Client: The target is bacteriohemerythrin: METLEWNDSYGVGVEEIDRQHQRLFELVNILGRAVADGREEDIIGHVLVDMAGYAEEHFKSEQLYLEKHADFKDHFMAHWDFTKKCMELVFAFRKDKKVSADTLNYLIQWLKKHILEVDRQFFKELGEQGLL

The starting minibinder is: MSDIEKIKELIRDAFKGGDPSLVYDIHFYLAYISDDISDDDLDDLYSFLYAASDEPDDSDNGEMIYEMIREILDALEEFRESQ

Predicted complex (target, then binder):
Amino acid sequence: METLEWNDSYGVGVEEIDRQHQRLFELVNILGRAVADGREEDIIGHVLVDMAGYAEEHFKSEQLYLEKHADFKDHFMAHWDFTKKCMELVFAFRKDKKVSADTLNYLIQWLKKHILEVDRQFFKELGEQGLL
Amino acid sequence: MSDIEKIKELIRDAFKGGDPSLVYDIHFYLAYISDDISDDDLDDLYSFLYAASDEPDDSDNGEMIYEMIREILDALEEFRESQ
Repeated sequence: METLEWNDSYGVGVEEIDRQHQRLFELVNILGRAVADGREEDIIGHVLVDMAGYAEEHFKSEQLYLEKHADFKDHFMAHWDFTKKCMELVFAFRKDKKVSADTLNYLIQWLKKHILEVDRQFFKELGEQGLL
Repeated sequence: MSDIEKIKELIRDAFKGGDPSLVYDIHFYLAYISDDISDDDLDDLYSFLYAASDEPDDSDNGEMIYEMIREILDALEEFRESQ
């Protein structure tokens, strides 16, 4: 299971957002480790719900900055696609009391790519336009 | 206020404000209480969603908000059918 290691170079230059990105890395790593270690169902369930809820709160915070971007709607819909996948994971866990390793790996890779490539580019472009 | 009535209020607020980010609150809350939602509750939410989406609003986000909430309810319906 891949671990997301934060590097200061990953920052987008907005302290609140960078802190939230770091927390998302931490929550995903905690969930991945709990699943890989076969921790108790209650522990996995709580971490999963916490991660999904935090991601949604983070996307709401990020929207306040990103809505100024010309391509904001596409970015918002990418957030929604991730959110729907988290819901699928939550429901699968409640049904089967297990977290699909394949689905979790997909979420990890999506989040890493989104933060490192998409968010960094959006915030860079907004900064160049003087919109931050 | 019951959980269902809180959800209805959130749905109404999302359409009134034209703010699709309020759908995240709906999503998180429904996922949290998903074991407690009955088939009648779900039917009620679908009916309420349709009615709320049909009212005049101040933005062009209404269709997006409707589709997002409908996707949540569809996922919840699928989950309940698997129980």

Consultant: All structures and binding effects here are computational predictions, not measurements.

Client: Does p.Asp25Thr + p.Phe28Asn + p.Met68Asn weaken the binder?

Consultant: Yes, it is predicted to be far weaker. The substitutions remove Asp25's salt bridge to target Lys60, Phe28's packing against target Val49 and Gly53, and Met68's against target Phe76 and Trp80. No reliable pose emerges to show new contacts.

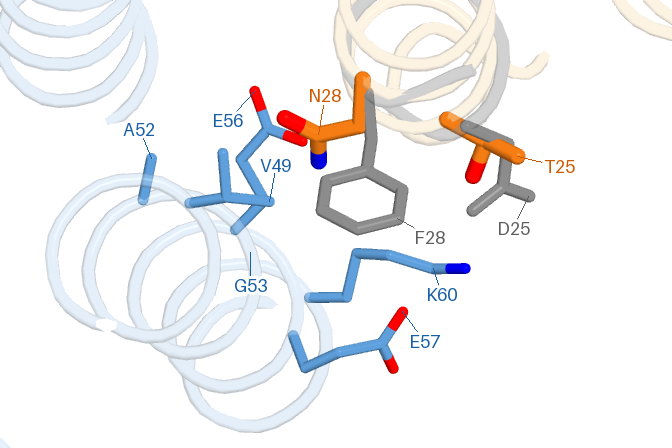
Substitutions p.Phe28Asn + p.Asp25Thr overlaid on the earlier pose near target Val49, Gly53 and Lys60, with old side chains gray, new ones orange and target residues blue. Only one of the repeated predictions is pictured each time, with dashes for its possible hydrogen bonds; the discussion ignores those that don't recur across predictions.

Client: Is p.Glu71Asp + p.Phe79Tyr enhancing, neutral or detrimental?

Consultant: Enhancing, by prediction, so this becomes the running best. The shorter Asp71 keeps the hydrogen bond to target Trp80 and salt bridge to Lys84, and now nestles against both. Tyr79 still covers target Phe91 and Arg94 but leaves Lys95.

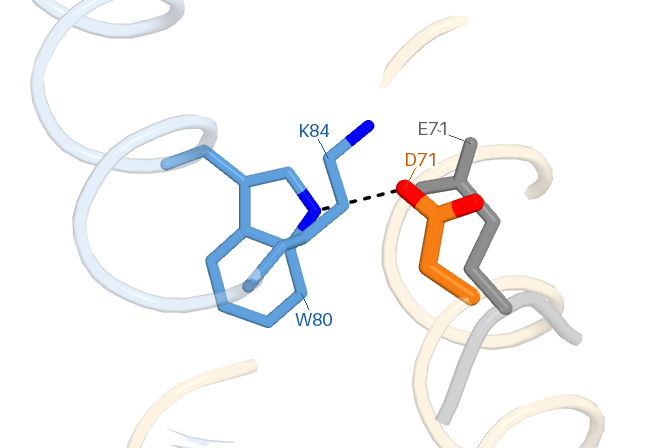
Substitution p.Glu71Asp beside target Trp80 and Lys84.

Client: Would it bind better or worse after p.Asp71Leu + p.Leu76Phe?

Consultant: Far worse, the prediction says, with no dependable pose. Leucine cannot make Asp71's polar bonds, a plausible cause, though binder position 76, formerly just grazing target Phe91, also grows bulkier.

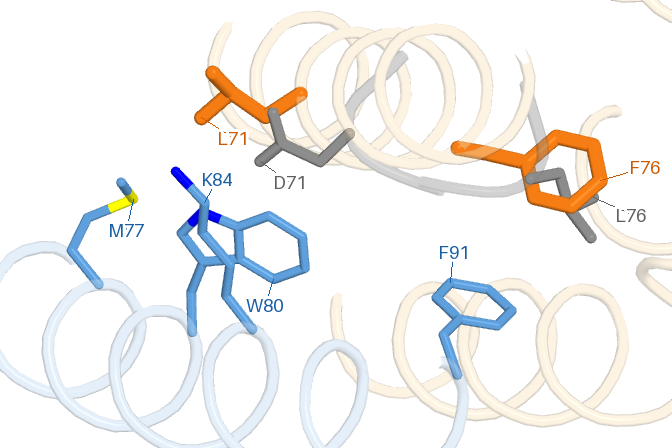
Substitutions p.Asp71Leu + p.Leu76Phe near target Trp80, Lys84 and Phe91.

Client: True or false: p.Tyr24Pro + p.Met68Gln boosts affinity.

Consultant: False; predicted affinity falls steeply, and the pose is uncertain. Binder Tyr24 and Met68 normally both cover target Phe76 and Trp80. Proline removes an aromatic ring and may distort the binder's second helix.

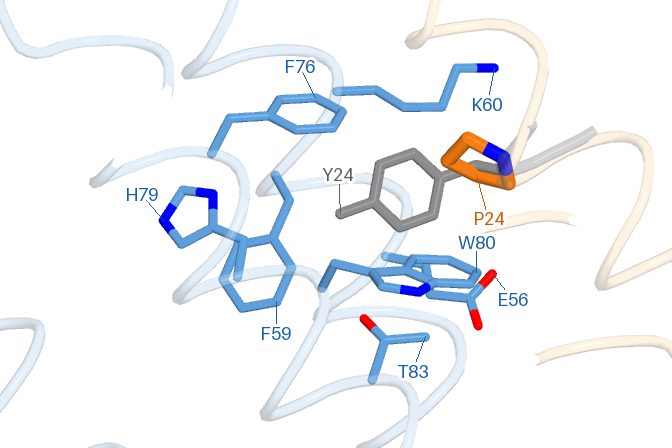
Substitution p.Tyr24Pro overlaid on the earlier pose near target Phe59, Phe76 and Trp80.

Client: Is p.Tyr24Pro + p.Asn61Ile likely to gain or lose affinity?

Consultant: It is expected to lose affinity. Pro24 retains only target Glu56 and Trp80 from tyrosine's broad footprint, and Ile61 gives up asparagine's hydrogen bond to target Lys73.

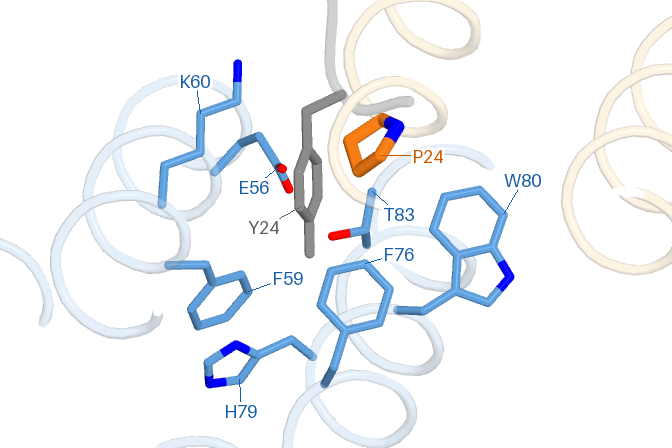
Substitution p.Tyr24Pro beside target Glu56, Phe76 and Trp80.

Client: Might p.Ser21Pro + p.Ala31Arg + p.Tyr79His make a weaker binder?

Consultant: Yes, weaker as modelled. Pro21 meets target Phe76, Arg31 forms a salt bridge with target Glu56, and His79 keeps tyrosine's partners. These contacts do not explain the decline.

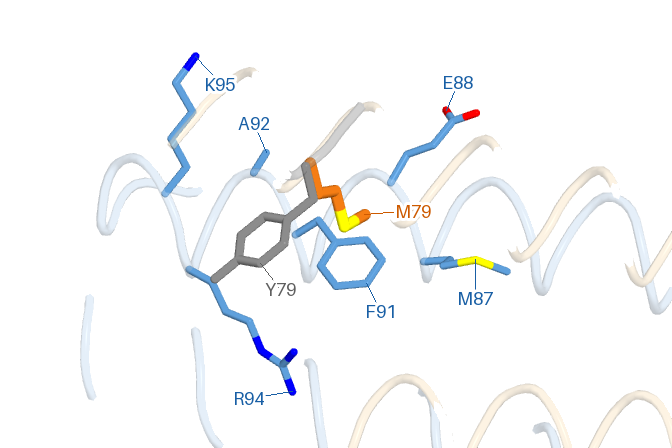
Substitution p.Tyr79Met overlaid on the earlier pose near target Phe91 and Arg94.

Client: That answer runs a variant ahead. How would you classify p.Met68Asn + p.Tyr79Met, which comes just before it?

Consultant: Strongly detrimental in the prediction, without a trustworthy pose. Short, polar asparagine probably cannot replace Met68 against target Phe76, Met77 and Trp80, and Met79 lacks the ring that lies against target Phe91 and Arg94.

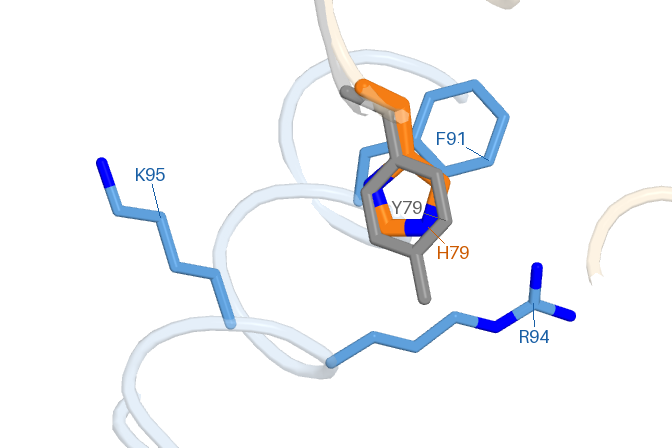
Substitution p.Tyr79His beside target Phe91, Arg94 and Lys95.

Client: Is binding better or worse with p.Tyr24Phe + p.Asp71Gln + p.Leu76Phe?

Consultant: Worse, as computed. Phe24 keeps most of tyrosine's packing and Phe76 on the binder reaches target Phe91. However, Gln71 trades the salt bridge to target Lys84 for a hydrogen bond and loses target Trp80, which may outweigh that packing.

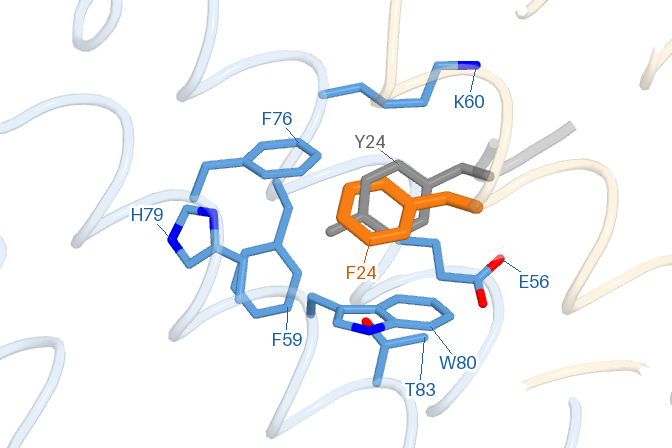
Substitution p.Tyr24Phe among target Phe59, Phe76, His79 and Trp80.

Client: True or false: p.Asn61Leu + p.Met64Lys + p.Ala75Ser raises affinity.

Consultant: False; modelled affinity drops sharply. Leu61 cannot hydrogen-bond to target Lys73, and Lys64 leaves target Phe76 while bringing a like charge beside Lys73. Ser75 loses alanine's contact with target Met87 and Phe91, suggesting that this patch prefers nonpolar partners.

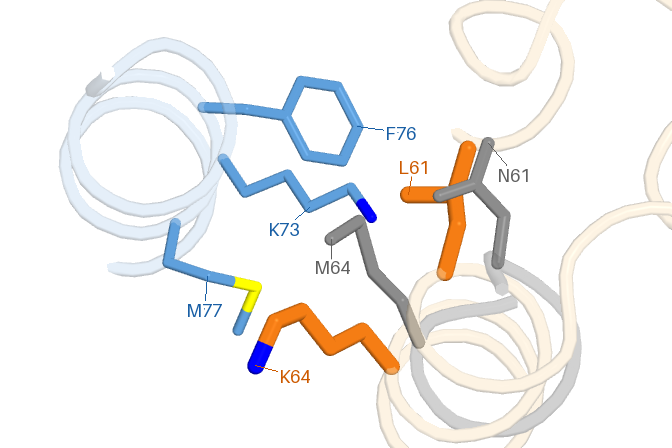
Substitutions p.Met64Lys + p.Asn61Leu near target Lys73, Phe76 and Met77.

Client: Should p.Asp19Gln + p.Tyr79Phe gain or lose affinity?

Consultant: A loss is predicted. Binder loop position 19 makes no lasting contact either way, and Phe79 still meets target Phe91 and Arg94. Tyrosine's hydroxyl may matter, but the contacts offer no clear reason.

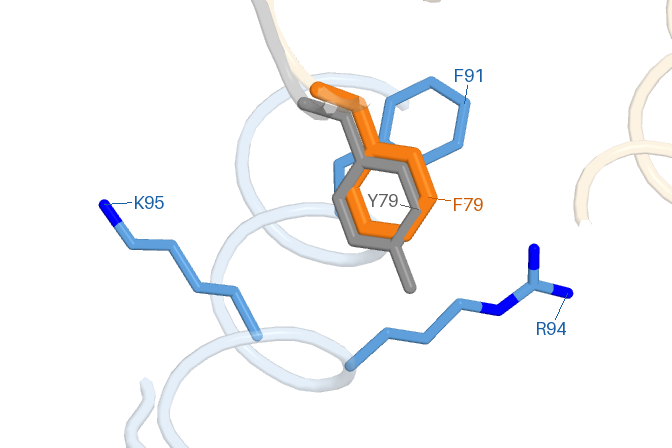
Substitution p.Tyr79Phe beside target Phe91 and Arg94.

Client: I wonder whether p.Phe28Asn + p.Ala31Ile weakens binding.

Consultant: It is predicted to be stronger, in fact, and becomes the running best. Phe28 has no steady partner by this stage, whereas Asn28 hydrogen-bonds to target Glu56. Where alanine only brushes target Arg94, Ile31 makes a backbone hydrogen bond to it and reaches hydrophobic Met87 and Phe91.

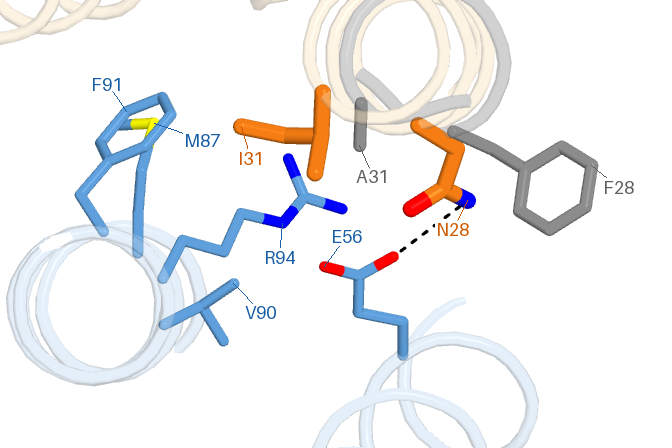
Substitutions p.Ala31Ile + p.Phe28Asn near target Glu56, Met87, Phe91 and Arg94.

Client: Classify p.Tyr24Leu + p.Leu76Ile + p.Tyr79Leu for me.

Consultant: Strongly detrimental, as modelled. Leu24 loses target Glu56, Phe76 and Thr83, and Leu79 loses target Arg94, although Ile76 settles against target Phe91. Leucine seems to cover these surfaces less well than aromatic rings.

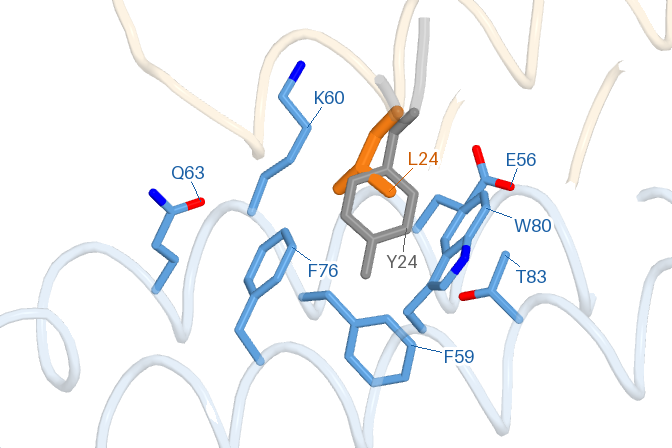
Substitution p.Tyr24Leu near target Lys60, Phe76 and Trp80.

Client: Better or worse after p.Val23Tyr + p.Tyr24Leu?

Consultant: Far worse, by prediction. Tyr23 extends valine's contact with target Trp80 to Phe76 and Thr83, while Leu24 keeps only target Glu56 and Lys60. A neighboring ring apparently cannot stand in for Tyr24.

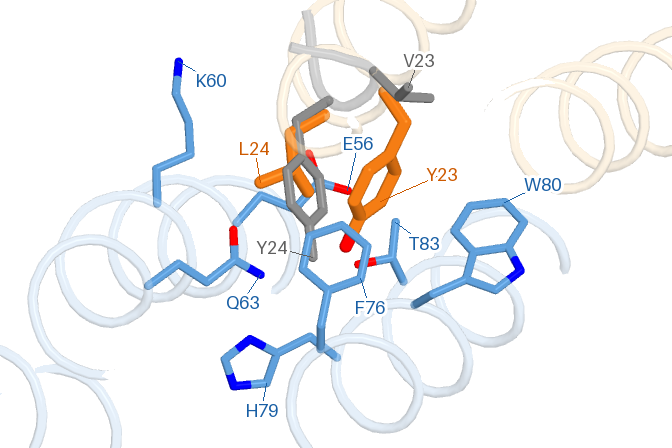
Substitutions p.Tyr24Leu + p.Val23Tyr near target Glu56, Phe76, Trp80 and Thr83.

Client: True or false: p.Pro20Ala + p.Met68Gln improves affinity.

Consultant: False; computed affinity is much lower. Ala20 still touches target Phe76, and Gln68 keeps methionine's partners, adding a hydrogen bond to target Trp80. The contacts do not explain this; burying a polar amide or losing proline's rigidity might.

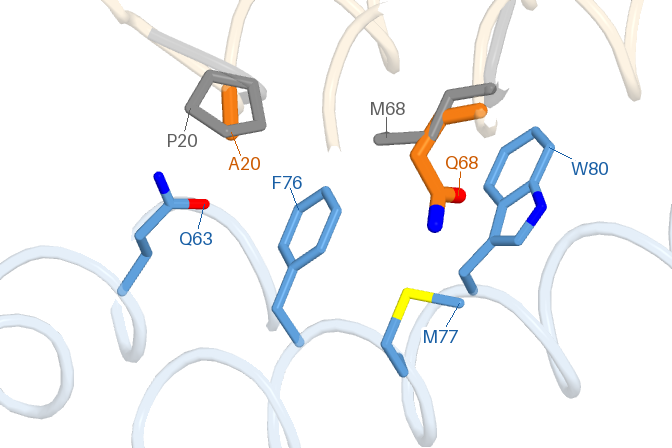
Substitutions p.Met68Gln + p.Pro20Ala beside target Phe76, Met77 and Trp80.

Client: Assess p.Tyr24Trp + p.Asp71Asn: gain or loss?

Consultant: A large predicted loss. Trp24 adds target Phe59 and His79 but leaves Thr83. Neutral Asn71 loses the salt bridge to target Lys84 and hydrogen bond to Trp80. Either the bulk or the missing charge could be responsible.

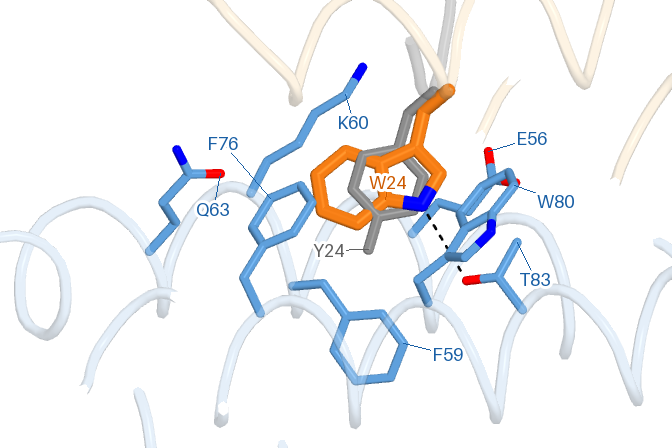
Substitution p.Tyr24Trp among target Phe59, Phe76 and Trp80.

Client: Does p.Lys6Arg + p.Tyr24Pro make a weaker binder?

Consultant: Yes, far weaker in the prediction. Binder position 6 stays off the interface, while Pro24 merely grazes target Glu56, abandoning tyrosine's packing against target Lys60, Phe76, Trp80 and Thr83.

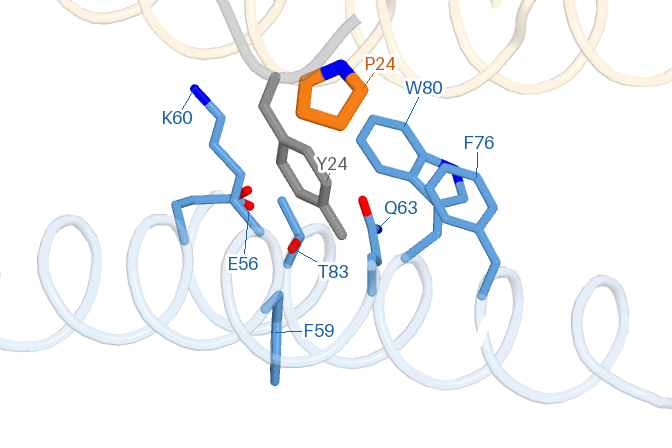
Substitution p.Tyr24Pro near target Glu56, Phe76 and Trp80.

Client: Enhancing, neutral or detrimental: p.Lys6Arg + p.Ser34Ala + p.Ala75Ile?

Consultant: Enhancing, as computed, making this the running best. Ile75 keeps alanine's contacts with target Met87 and Phe91 and extends to Lys84 and Glu88. That fuller packing may offset Ala34's lost hydrogen bond to target Arg94. Arg6 has no steady partner.

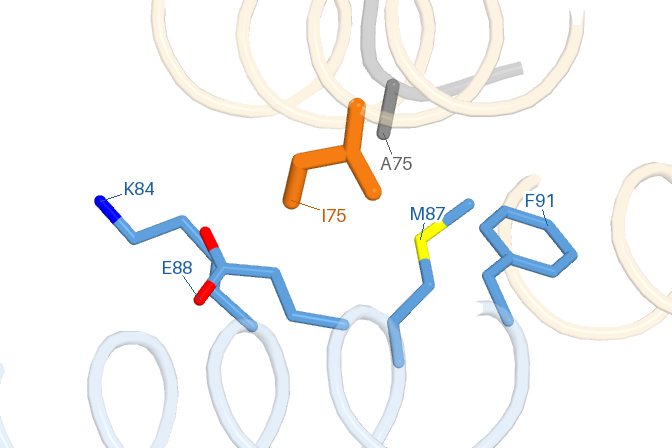
Substitution p.Ala75Ile beside target Lys84, Met87, Glu88 and Phe91.

Client: Would p.Val23Tyr + p.Asn61Gln + p.Asp71Gln bind better or worse?

Consultant: Far worse, as modelled. Tyr23 hydrogen-bonds to target Thr83 but seems to displace binder Tyr24 from target Trp80 and Thr83. Gln61 loses target Lys73, and Gln71 forfeits the salt bridge to target Lys84.

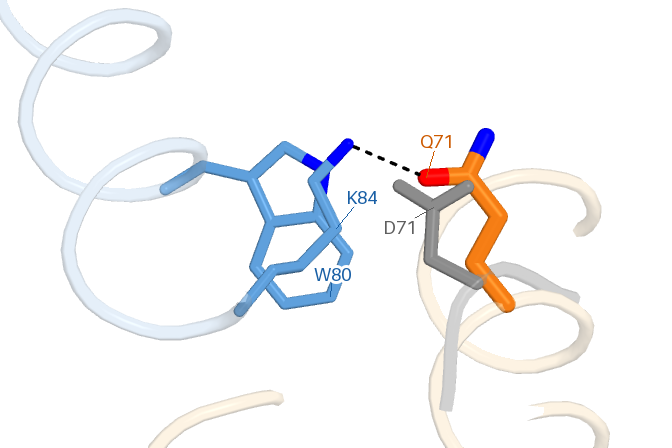
Substitution p.Asp71Gln beside target Trp80 and Lys84.

Client: Which design is best overall?

Consultant: The one carrying p.Lys6Arg + p.Phe28Asn + p.Ala31Ile + p.Ser34Ala + p.Glu71Asp + p.Ala75Ile + p.Phe79Tyr, predicted to be far better than the start: MSDIERIKELIRDAFKGGDPSLVYDIHNYLIYIADDISDDDLDDLYSFLYAASDEPDDSDNGEMIYEMIRDILDILEEYRESQ

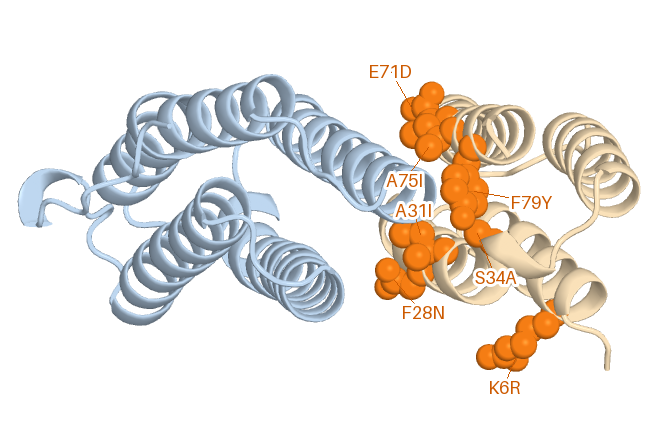
The final complex, with the target pale blue, the binder pale orange and side chains that differ from the start as orange spheres.

Client: What does this target want from a binder?

Consultant: The predictions favor nonpolar cover over its exposed helical face. Binder Tyr24 and Met68 lie against target Phe76 and Trp80, supported by Pro20, Val23 and Met64. Binder Ile31 and Ile75 cover target Met87 and Phe91, with Tyr79 against target Phe91 and Arg94. Short polar side chains suit the edges: binder Asp71 pairs with target Lys84 and Trp80, Asn28 with target Glu56, and Asn61 with target Lys73.

They disfavor variants that replace binder Tyr24, crowd it from position 23, put polar residues at 64, 68 or 75, or remove the charge at 71. Because the substitutions always come in groups, each individual preference remains an inference.